Researcher: The target is a phosphoribulokinase/uridine kinase domain-containing protein from Saprospirales. Its site is mostly loops, with some helix and strand residues, and the binder is a nanobody.

Target sequence: MVIGIGGASRAGKTTLAERLKQYFQQEGKPTTILHQDEFVFPIEQIPRINDLVDWECPASIDFRKLRQAIEERLLQFRVVLVEGLLAFADPAVDELYDKKIFLDIDEATFRERKASDRRWGMEPTWYVDHIWNSYCKYGRPAVEGHDWLVLNAAVPIDLAEVIRFLR

Starting nanobody: QVQLQESGGGLVQAGGSLRLSCAASGYTSSIRMMGWYRQAPGKEREFVAAISYDGITNYADSVKGRFTISRDNAKNTVYLQMNSLKPEDTAVYYCAADRGPFSDGELYWGQGTQVTVSS

In silico complex, binder last:
Amino acid sequence: MVIGIGGASRAGKTTLAERLKQYFQQEGKPTTILHQDEFVFPIEQIPRINDLVDWECPASIDFRKLRQAIEERLLQFRVVLVEGLLAFADPAVDELYDKKIFLDIDEATFRERKASDRRWGMEPTWYVDHIWNSYCKYGRPAVEGHDWLVLNAAVPIDLAEVIRFLR
Amino acid sequence: QVQLQESGGGLVQAGGSLRLSCAASGYTSSIRMMGWYRQAPGKEREFVAAISYDGITNYADSVKGRFTISRDNAKNTVYLQMNSLKPEDTAVYYCAADRGPFSDGELYWGQGTQVTVSS
């Protein structure tokens, strides 16, 4: 089973993926996580915006390597979790998902969380705007069909709801 | 996996200078931010300085004008030039990096290098 977890920066994708991995392993199901940020192209191949590396666009991600990694992990694991802002942006990867989870936040919540993230000091306002605009353009899926779960990530995630969806 | 190796720490008199280096190895293609934190005994780690791949810098107020961060992208190495050192700059200095442009994840950390400023 391949599960996609999407959402904006600071939506809680990695935390949910780790909680689900722990759950499935306790159920006796070998589980692994693939993080989208491990599949970034070499920097010289990434497009630029305002003469800076455009980390936020789909061309930054080597989706061929991501797809290959999913297929290889399925030889060893019963559950493969894939988490990233652009987890649903590439059709060839998207078709591998059996279940899709989207952690939705509004712009106000995103900006509040981004402003409180001082790990590197303050980021320039124009770059925070770019992150949000890129998320709106590339990261938000058109939610259709019954294989989707959309969660409000502004509040704590109800893991029981997620587990019911994955059953 | 990313490994970070600090060097350049030591003992220096107040008013002196040191230059710290941190080299990243392993999977380095996704490193966007590199920087320095420090931790004095009995205190929490505190931010010192950061630099992006494109050379955008941030500094803690306590070090502005005295410390300069720079980066050699070809070597995946970050440098901290520390001038006009004060006894209160005494700490273990840790290199830090983030993985990937979409990171919800935790930072990578080096082992730390001791800086001691005597009066």

How do they meet?

Modeller: Every structure and effect described here comes from computational prediction rather than measurement. Numbering is sequential along each chain, not an antibody scheme. Binder M33, F47, A50, A96, D98 and L107 gather around target W120. Binder R32, D54 and D104 form salt bridges with target E123, R48 and K13, respectively.

Researcher: Would a binder with M34W, D54E and D104Q be preferred over the start?

Modeller: No, neither is predicted to bind better. In CDR2, E54 keeps its hydrogen bond to the target V53 backbone but loses the R48 bridge. In CDR3, neutral Q104 gives up the bonds to target R10 and K13. Position 34 still only grazes target W120. The start remains the current lead.

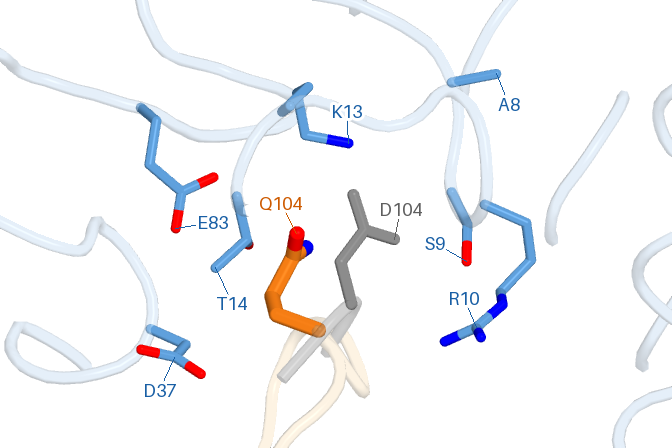
D104Q is shown near target R10, K13 and T14, with the old side chain gray, the new one orange and target residues blue. In every panel, a dashed line is a polar contact in that particular model; some don't hold up in repeat predictions, and the text doesn't count them.

Researcher: After R32Y, Y53V and N58L, how well does it bind?

Modeller: Less well, by prediction. Binder R32 bridges to target E123, Y53 rests against target I43 and V53, and N58 hydrogen-bonds to the target backbone at W120 and M122. Leucine's side chain cannot make such bonds, but the variant has no reliable placement, so the cause is uncertain.

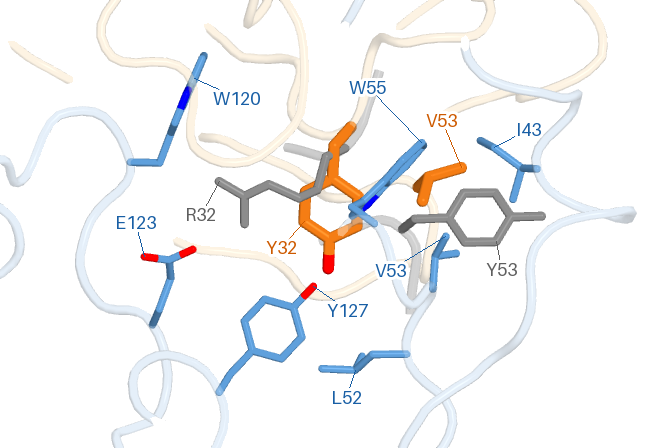
R32Y and Y53V are shown with target I43, V53, W55 and E123.

Researcher: Do S30D and G35I damage binding?

Modeller: They do; predicted binding suffers greatly. In the current lead's CDR1, S30 touches target V40 and G35 lies at the edge of target W120. Added charge or bulk may fit poorly there, though the variant cannot be placed with confidence.

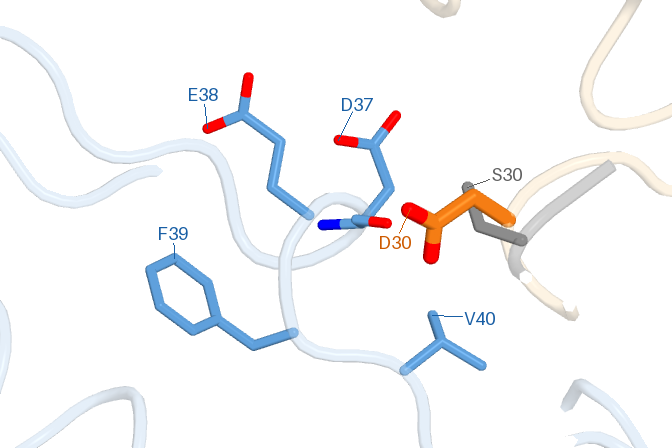
S30D is overlaid on the earlier pose, near target D37, E38 and V40.

Researcher: Would I31W and G100F make the binder better?

Modeller: Probably not; the prediction looks unchanged. F100 gains contact with target V40, while W31 loses isoleucine's faint touch on target I43 and W55. The extra aromatic bulk brings no evident benefit.

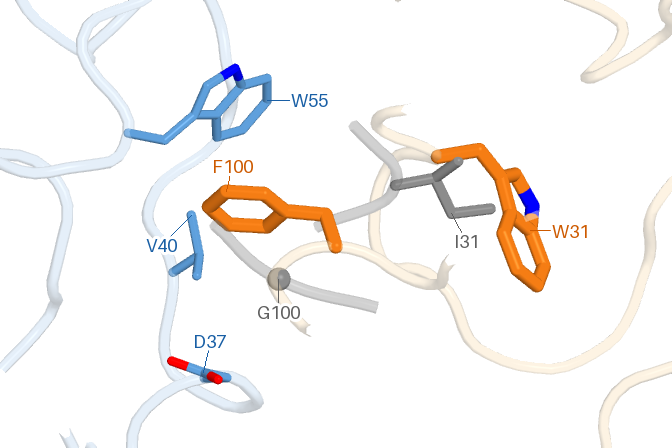
G100F and I31W are shown with target D37, V40 and W55.

Researcher: Would R32Q with R99A be preferred over the current lead?

Modeller: No, their expected binding is similar. Q32 trades target W55 and the E123 salt bridge for contact with target V53, and A99 lets go of target D37. Neither arginine seems essential here.

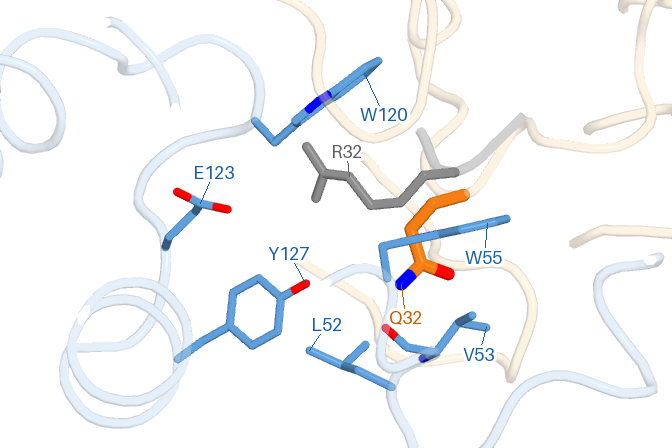
R32Q is shown with target V53, W55 and E123.

Researcher: How does it bind after M33L, D98L and R99L?

Modeller: Probably about as well as before, as modelled. L33 and L98 both lie against target W120, although the hydrogen bond from D98 disappears. L33 also reaches target M122, while L99 only brushes target D37. The tryptophan appears to tolerate nonpolar neighbours.

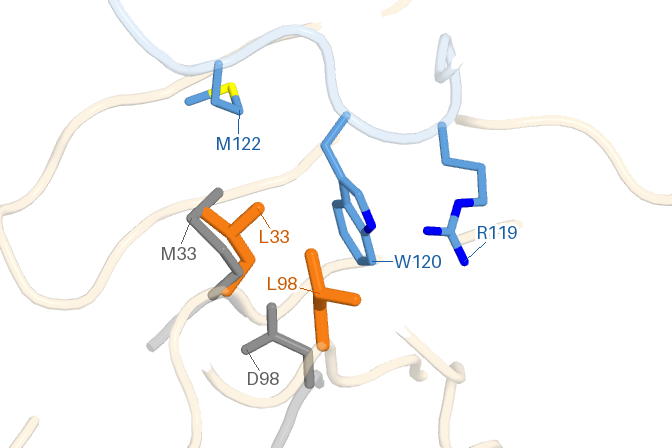
M33L and D98L are shown with target R119, W120 and M122.

Researcher: Assess whether D98Y and D104Y harm binding.

Modeller: They do; computed binding declines. The aspartates hydrogen-bond to target W120 and the backbone of R10 and K13. Both are replaceable in earlier trials, so tyrosine's bulk is a plausible problem, but there is no dependable pose to confirm it.

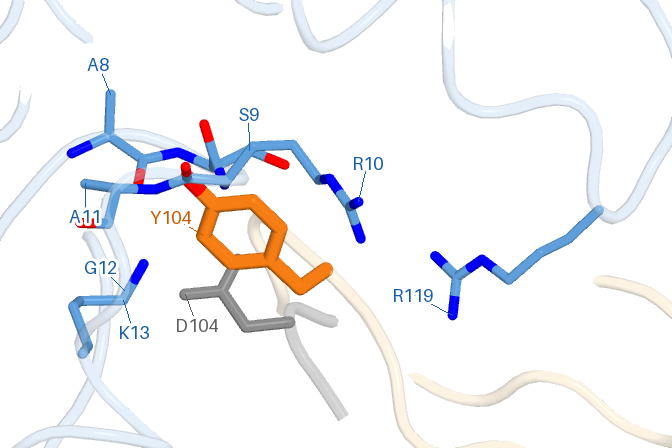
D104Y is overlaid on the earlier pose, near target R10, G12 and K13.

Researcher: Would M33N, D104R and E106P improve the binder?

Modeller: Probably, yes; predicted binding improves, and this becomes the current lead. N33 stays against target W120, and P106 joins it where glutamate has no steady contact. R104 abandons the bridge to target K13 and lies against target R10 despite their like charges. Elsewhere, binder S29 gains a backbone hydrogen bond with target I43. Proline may stiffen CDR3 while covering the tryptophan, but no edit is isolated.

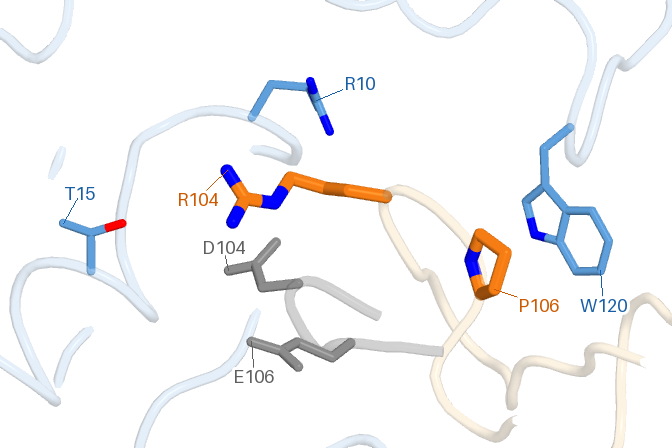
D104R and E106P are shown with target R10, T15 and W120, with the old binder overlaid on the new pose.

Researcher: Would a variant with F102S, R104D and P106E engage the target better?

Modeller: No, it is predicted to do about equally well. The pose shifts: D104 regains the target K13 bridge and bonds to the backbone from R10 to T14, while position 102 moves from target S9 and I131 to K13, D37 and L85. These gains may offset losing P106's packing and S29's backbone bond.

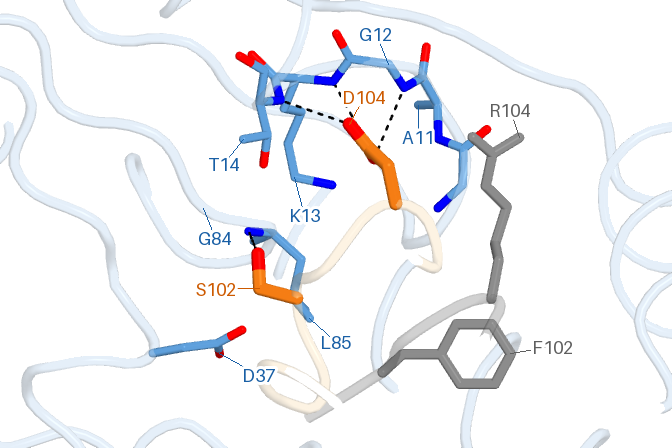
R104D and F102S are shown with target R10, K13, D37 and L85, with the old binder overlaid on the new pose.

Researcher: After F102R and L107K, how well does it bind?

Modeller: Probably better, according to the prediction, and both edits carry forward. F102 lies against target S9 and I131, whereas R102 forms salt bridges with target D37 and E83 and a hydrogen bond with T14, despite nearby K13. Position 107 has no steady contact either way. Matching the acidic pair is a likely explanation, though the edits are not separated.

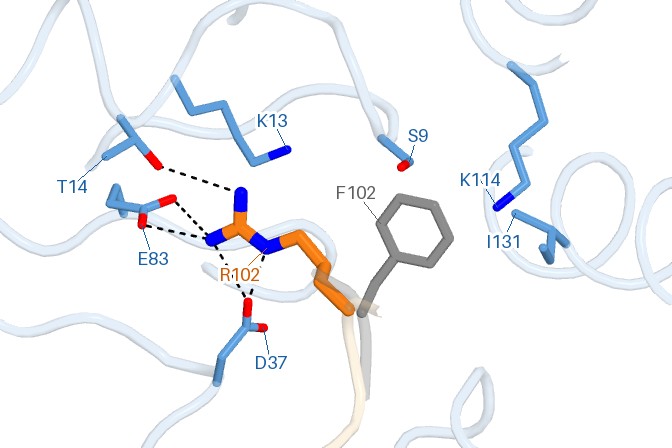
F102R is shown with target K13, T14, D37 and E83.

Researcher: Do R32N and D98T weaken binding?

Modeller: They don't; modelled binding improves, making this the current lead. N32 keeps target W55 but loses the E123 bridge, and T98 touches target W120 without the former hydrogen bond. The CDR3 arginines change partners: R102 now pairs with target E123, and R104 with target D37 and E83, also contacting H35. The two edits may jointly allow this better charge matching.

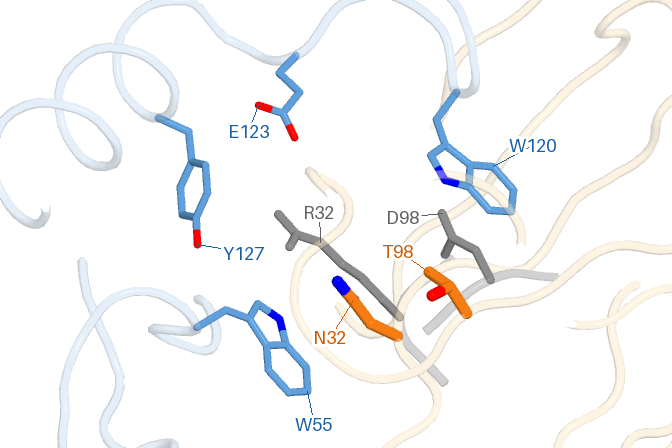
R32N and D98T are shown with target W55, W120 and E123.

Researcher: Would R102F and R104D make it better?

Modeller: Probably not; the prediction looks worse. Restoring these starting residues removes the bridges to target E123, D37 and E83. F102 instead meets target W55, and D104 makes a backbone hydrogen bond to target R119. Binder K107 picks up target D37, apparently without compensating. This suggests the acidic patch favors the arginines in this design.

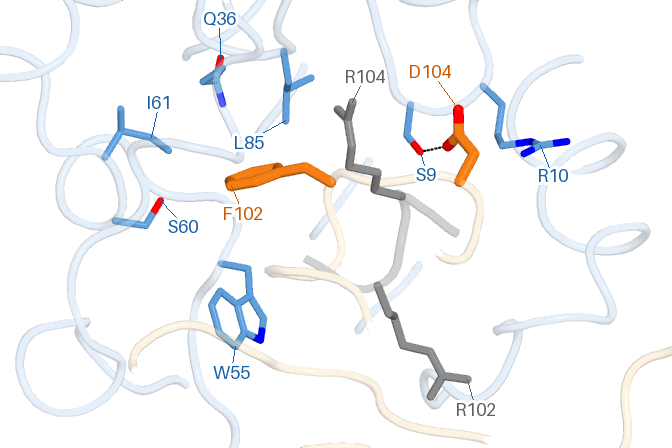
R104D and R102F are shown with target S9, R10, W55 and L85.

Researcher: Would N33Y, G35K and R102N be preferred over the current lead?

Modeller: No, the current lead is expected to bind better. Y33 hydrogen-bonds to target G121 and E123, K35 to the target R119 backbone, and N102 to target D37. However, R102's salt bridge goes, and binder F47 and A50 come off target W120. New hydrogen bonds may not repay disturbed packing and charge pairing.

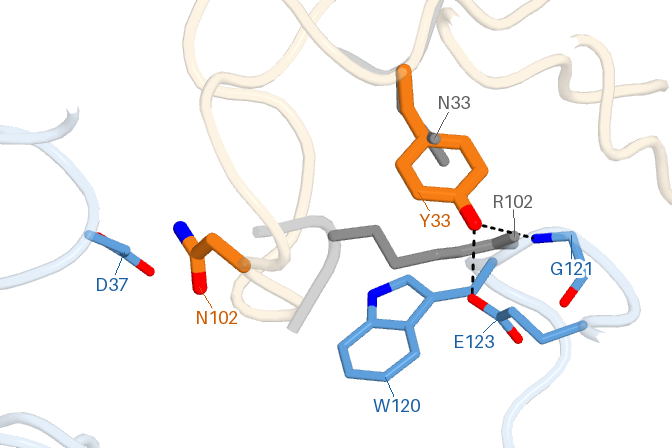
R102N and N33Y are shown with target D37, W120, G121 and E123, with the old binder overlaid on the new pose.

Researcher: How well does it bind after N32F, N58Y and P106V?

Modeller: Far less well, by prediction, and no trustworthy pose emerges. In the current lead, N32 touches target W55, N58 bonds to the target M122 backbone, and P106 covers target W120. Both trials replacing N58 fare worse, hinting that its small amide suits this loop, though each includes other edits.

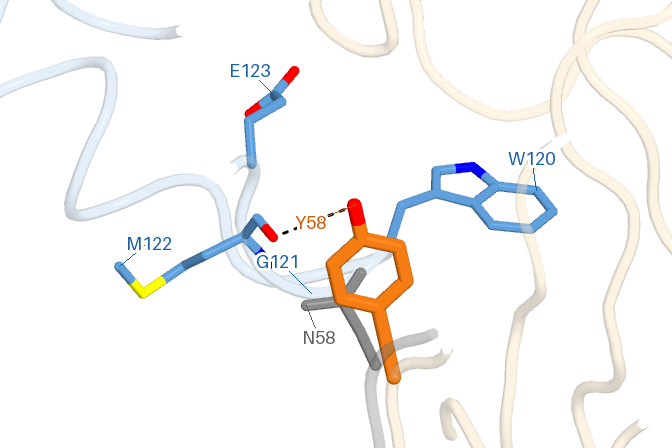
N58Y is shown with target W120, G121 and M122.

Researcher: Assess whether Y27L and D54I damage binding.

Modeller: They do; computed binding falls sharply. Y27 only skims target K65, and L27 has no steady partner. I54 loses aspartate's contacts with target R48, L52 and the V53 backbone, settling against E123 and Y127 in a shifted pose. Since the earlier E54 variant loses the bridge harmlessly, the backbone hydrogen bond may matter more.

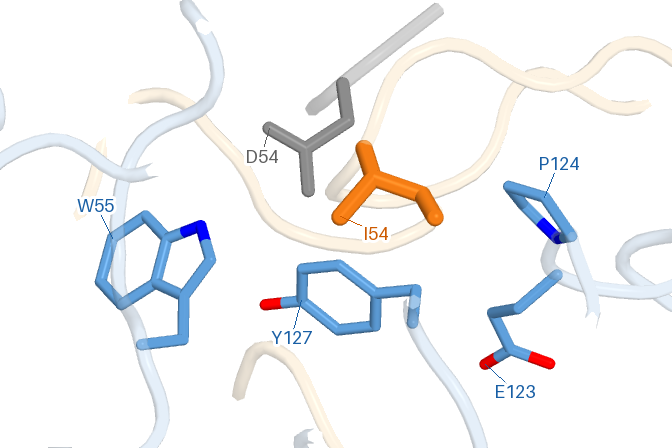
D54I is shown with target W55, E123 and Y127, with the old binder overlaid on the new pose.

Researcher: Would A96V and P101M improve it?

Modeller: Probably not; predicted binding looks worse. V96 makes fuller contact with target W120, and M101 keeps target W55 while exchanging D37 for E56 and L85. These contacts don't explain the decline; losing proline's restraint on CDR3 might.

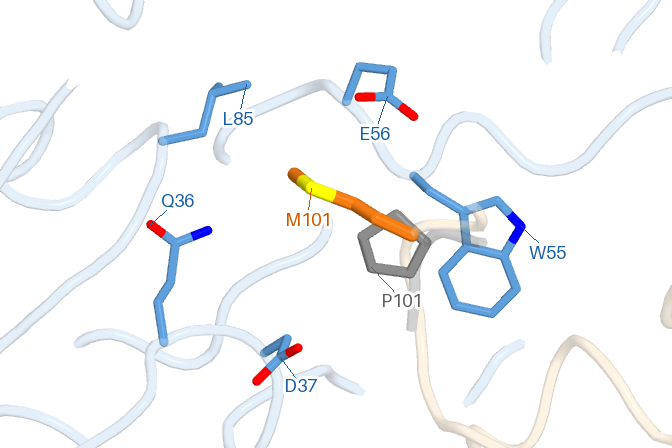
P101M is shown with target D37, W55, E56 and L85.

Researcher: Would the variant with N32S and I56Q be preferred?

Modeller: No, the current lead is modelled to bind better. S32 still touches target W55, while Q56 swaps nonpolar contact with target P124 for a hydrogen bond to the M122 backbone. Binder F47 and R104 also lose contacts with target W120, so the grip on that loop may loosen.

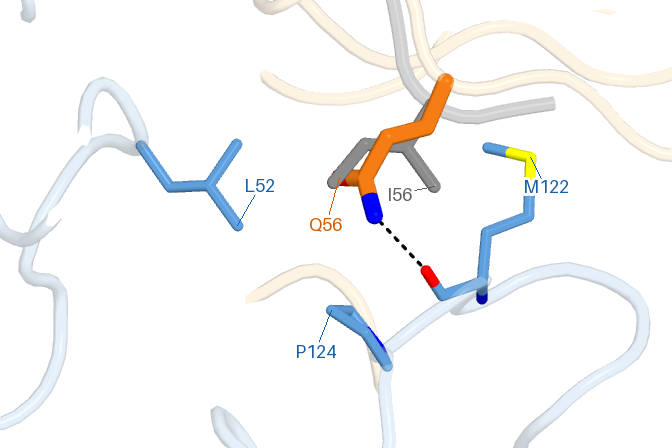
I56Q is shown with target L52, M122 and P124.

Researcher: After Y53E and P101A, how well does it bind?

Modeller: Probably less well, the prediction says. E53 still meets target I43, but a charged group is a less natural partner for that nonpolar side chain. A101 only grazes target W55 and E56, whereas proline sits against D37 and W55. Either edit could be responsible.

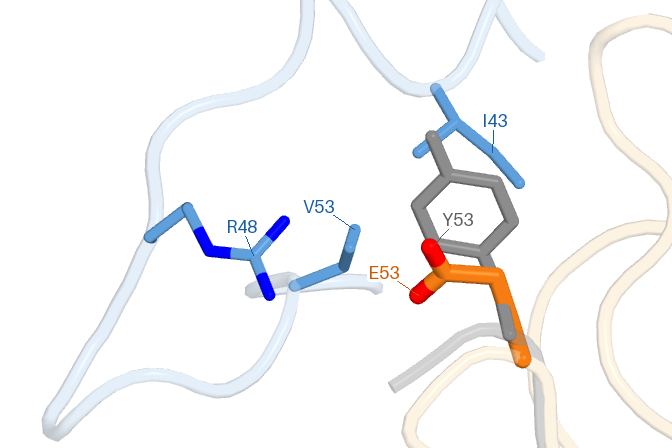
Y53E is shown with target I43, R48 and V53.

Researcher: Which design is best overall?

Modeller: The one carrying R32N, M33N, D98T, F102R, D104R, E106P and L107K. It is predicted to bind far better than the start, with a confidently modelled interface.

Final sequence: QVQLQESGGGLVQAGGSLRLSCAASGYTSSINNMGWYRQAPGKEREFVAAISYDGITNYADSVKGRFTISRDNAKNTVYLQMNSLKPEDTAVYYCAATRGPRSRGPKYWGQGTQVTVSS

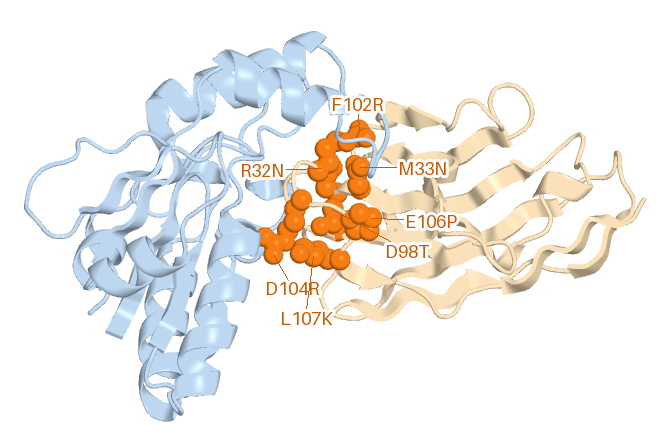
The final complex is shown with the target pale blue, the binder pale orange and side chains that differ from the start as orange spheres.

Researcher: What does this target want from a binder?

Modeller: The predictions favor surrounding target W120 with binder F47 and compact side chains at N33, A50, T98 and P106. Alongside N32 and T98, they favor arginines at 102 and 104, facing target E123, D37 and E83. In CDR2, they favor an acidic residue at 54 and a small amide at 58, both bonding to target backbone, with Y53 and I56 covering target I43 and P124. Proline at binder 101 appears to suit target W55.

They disfavor variants with bulk at binder 35, a hydrophobic residue at 54 or 58, or new hydrogen bonds gained at the expense of packing around target W120. Because the edits come in groups, each single-position preference remains an inference.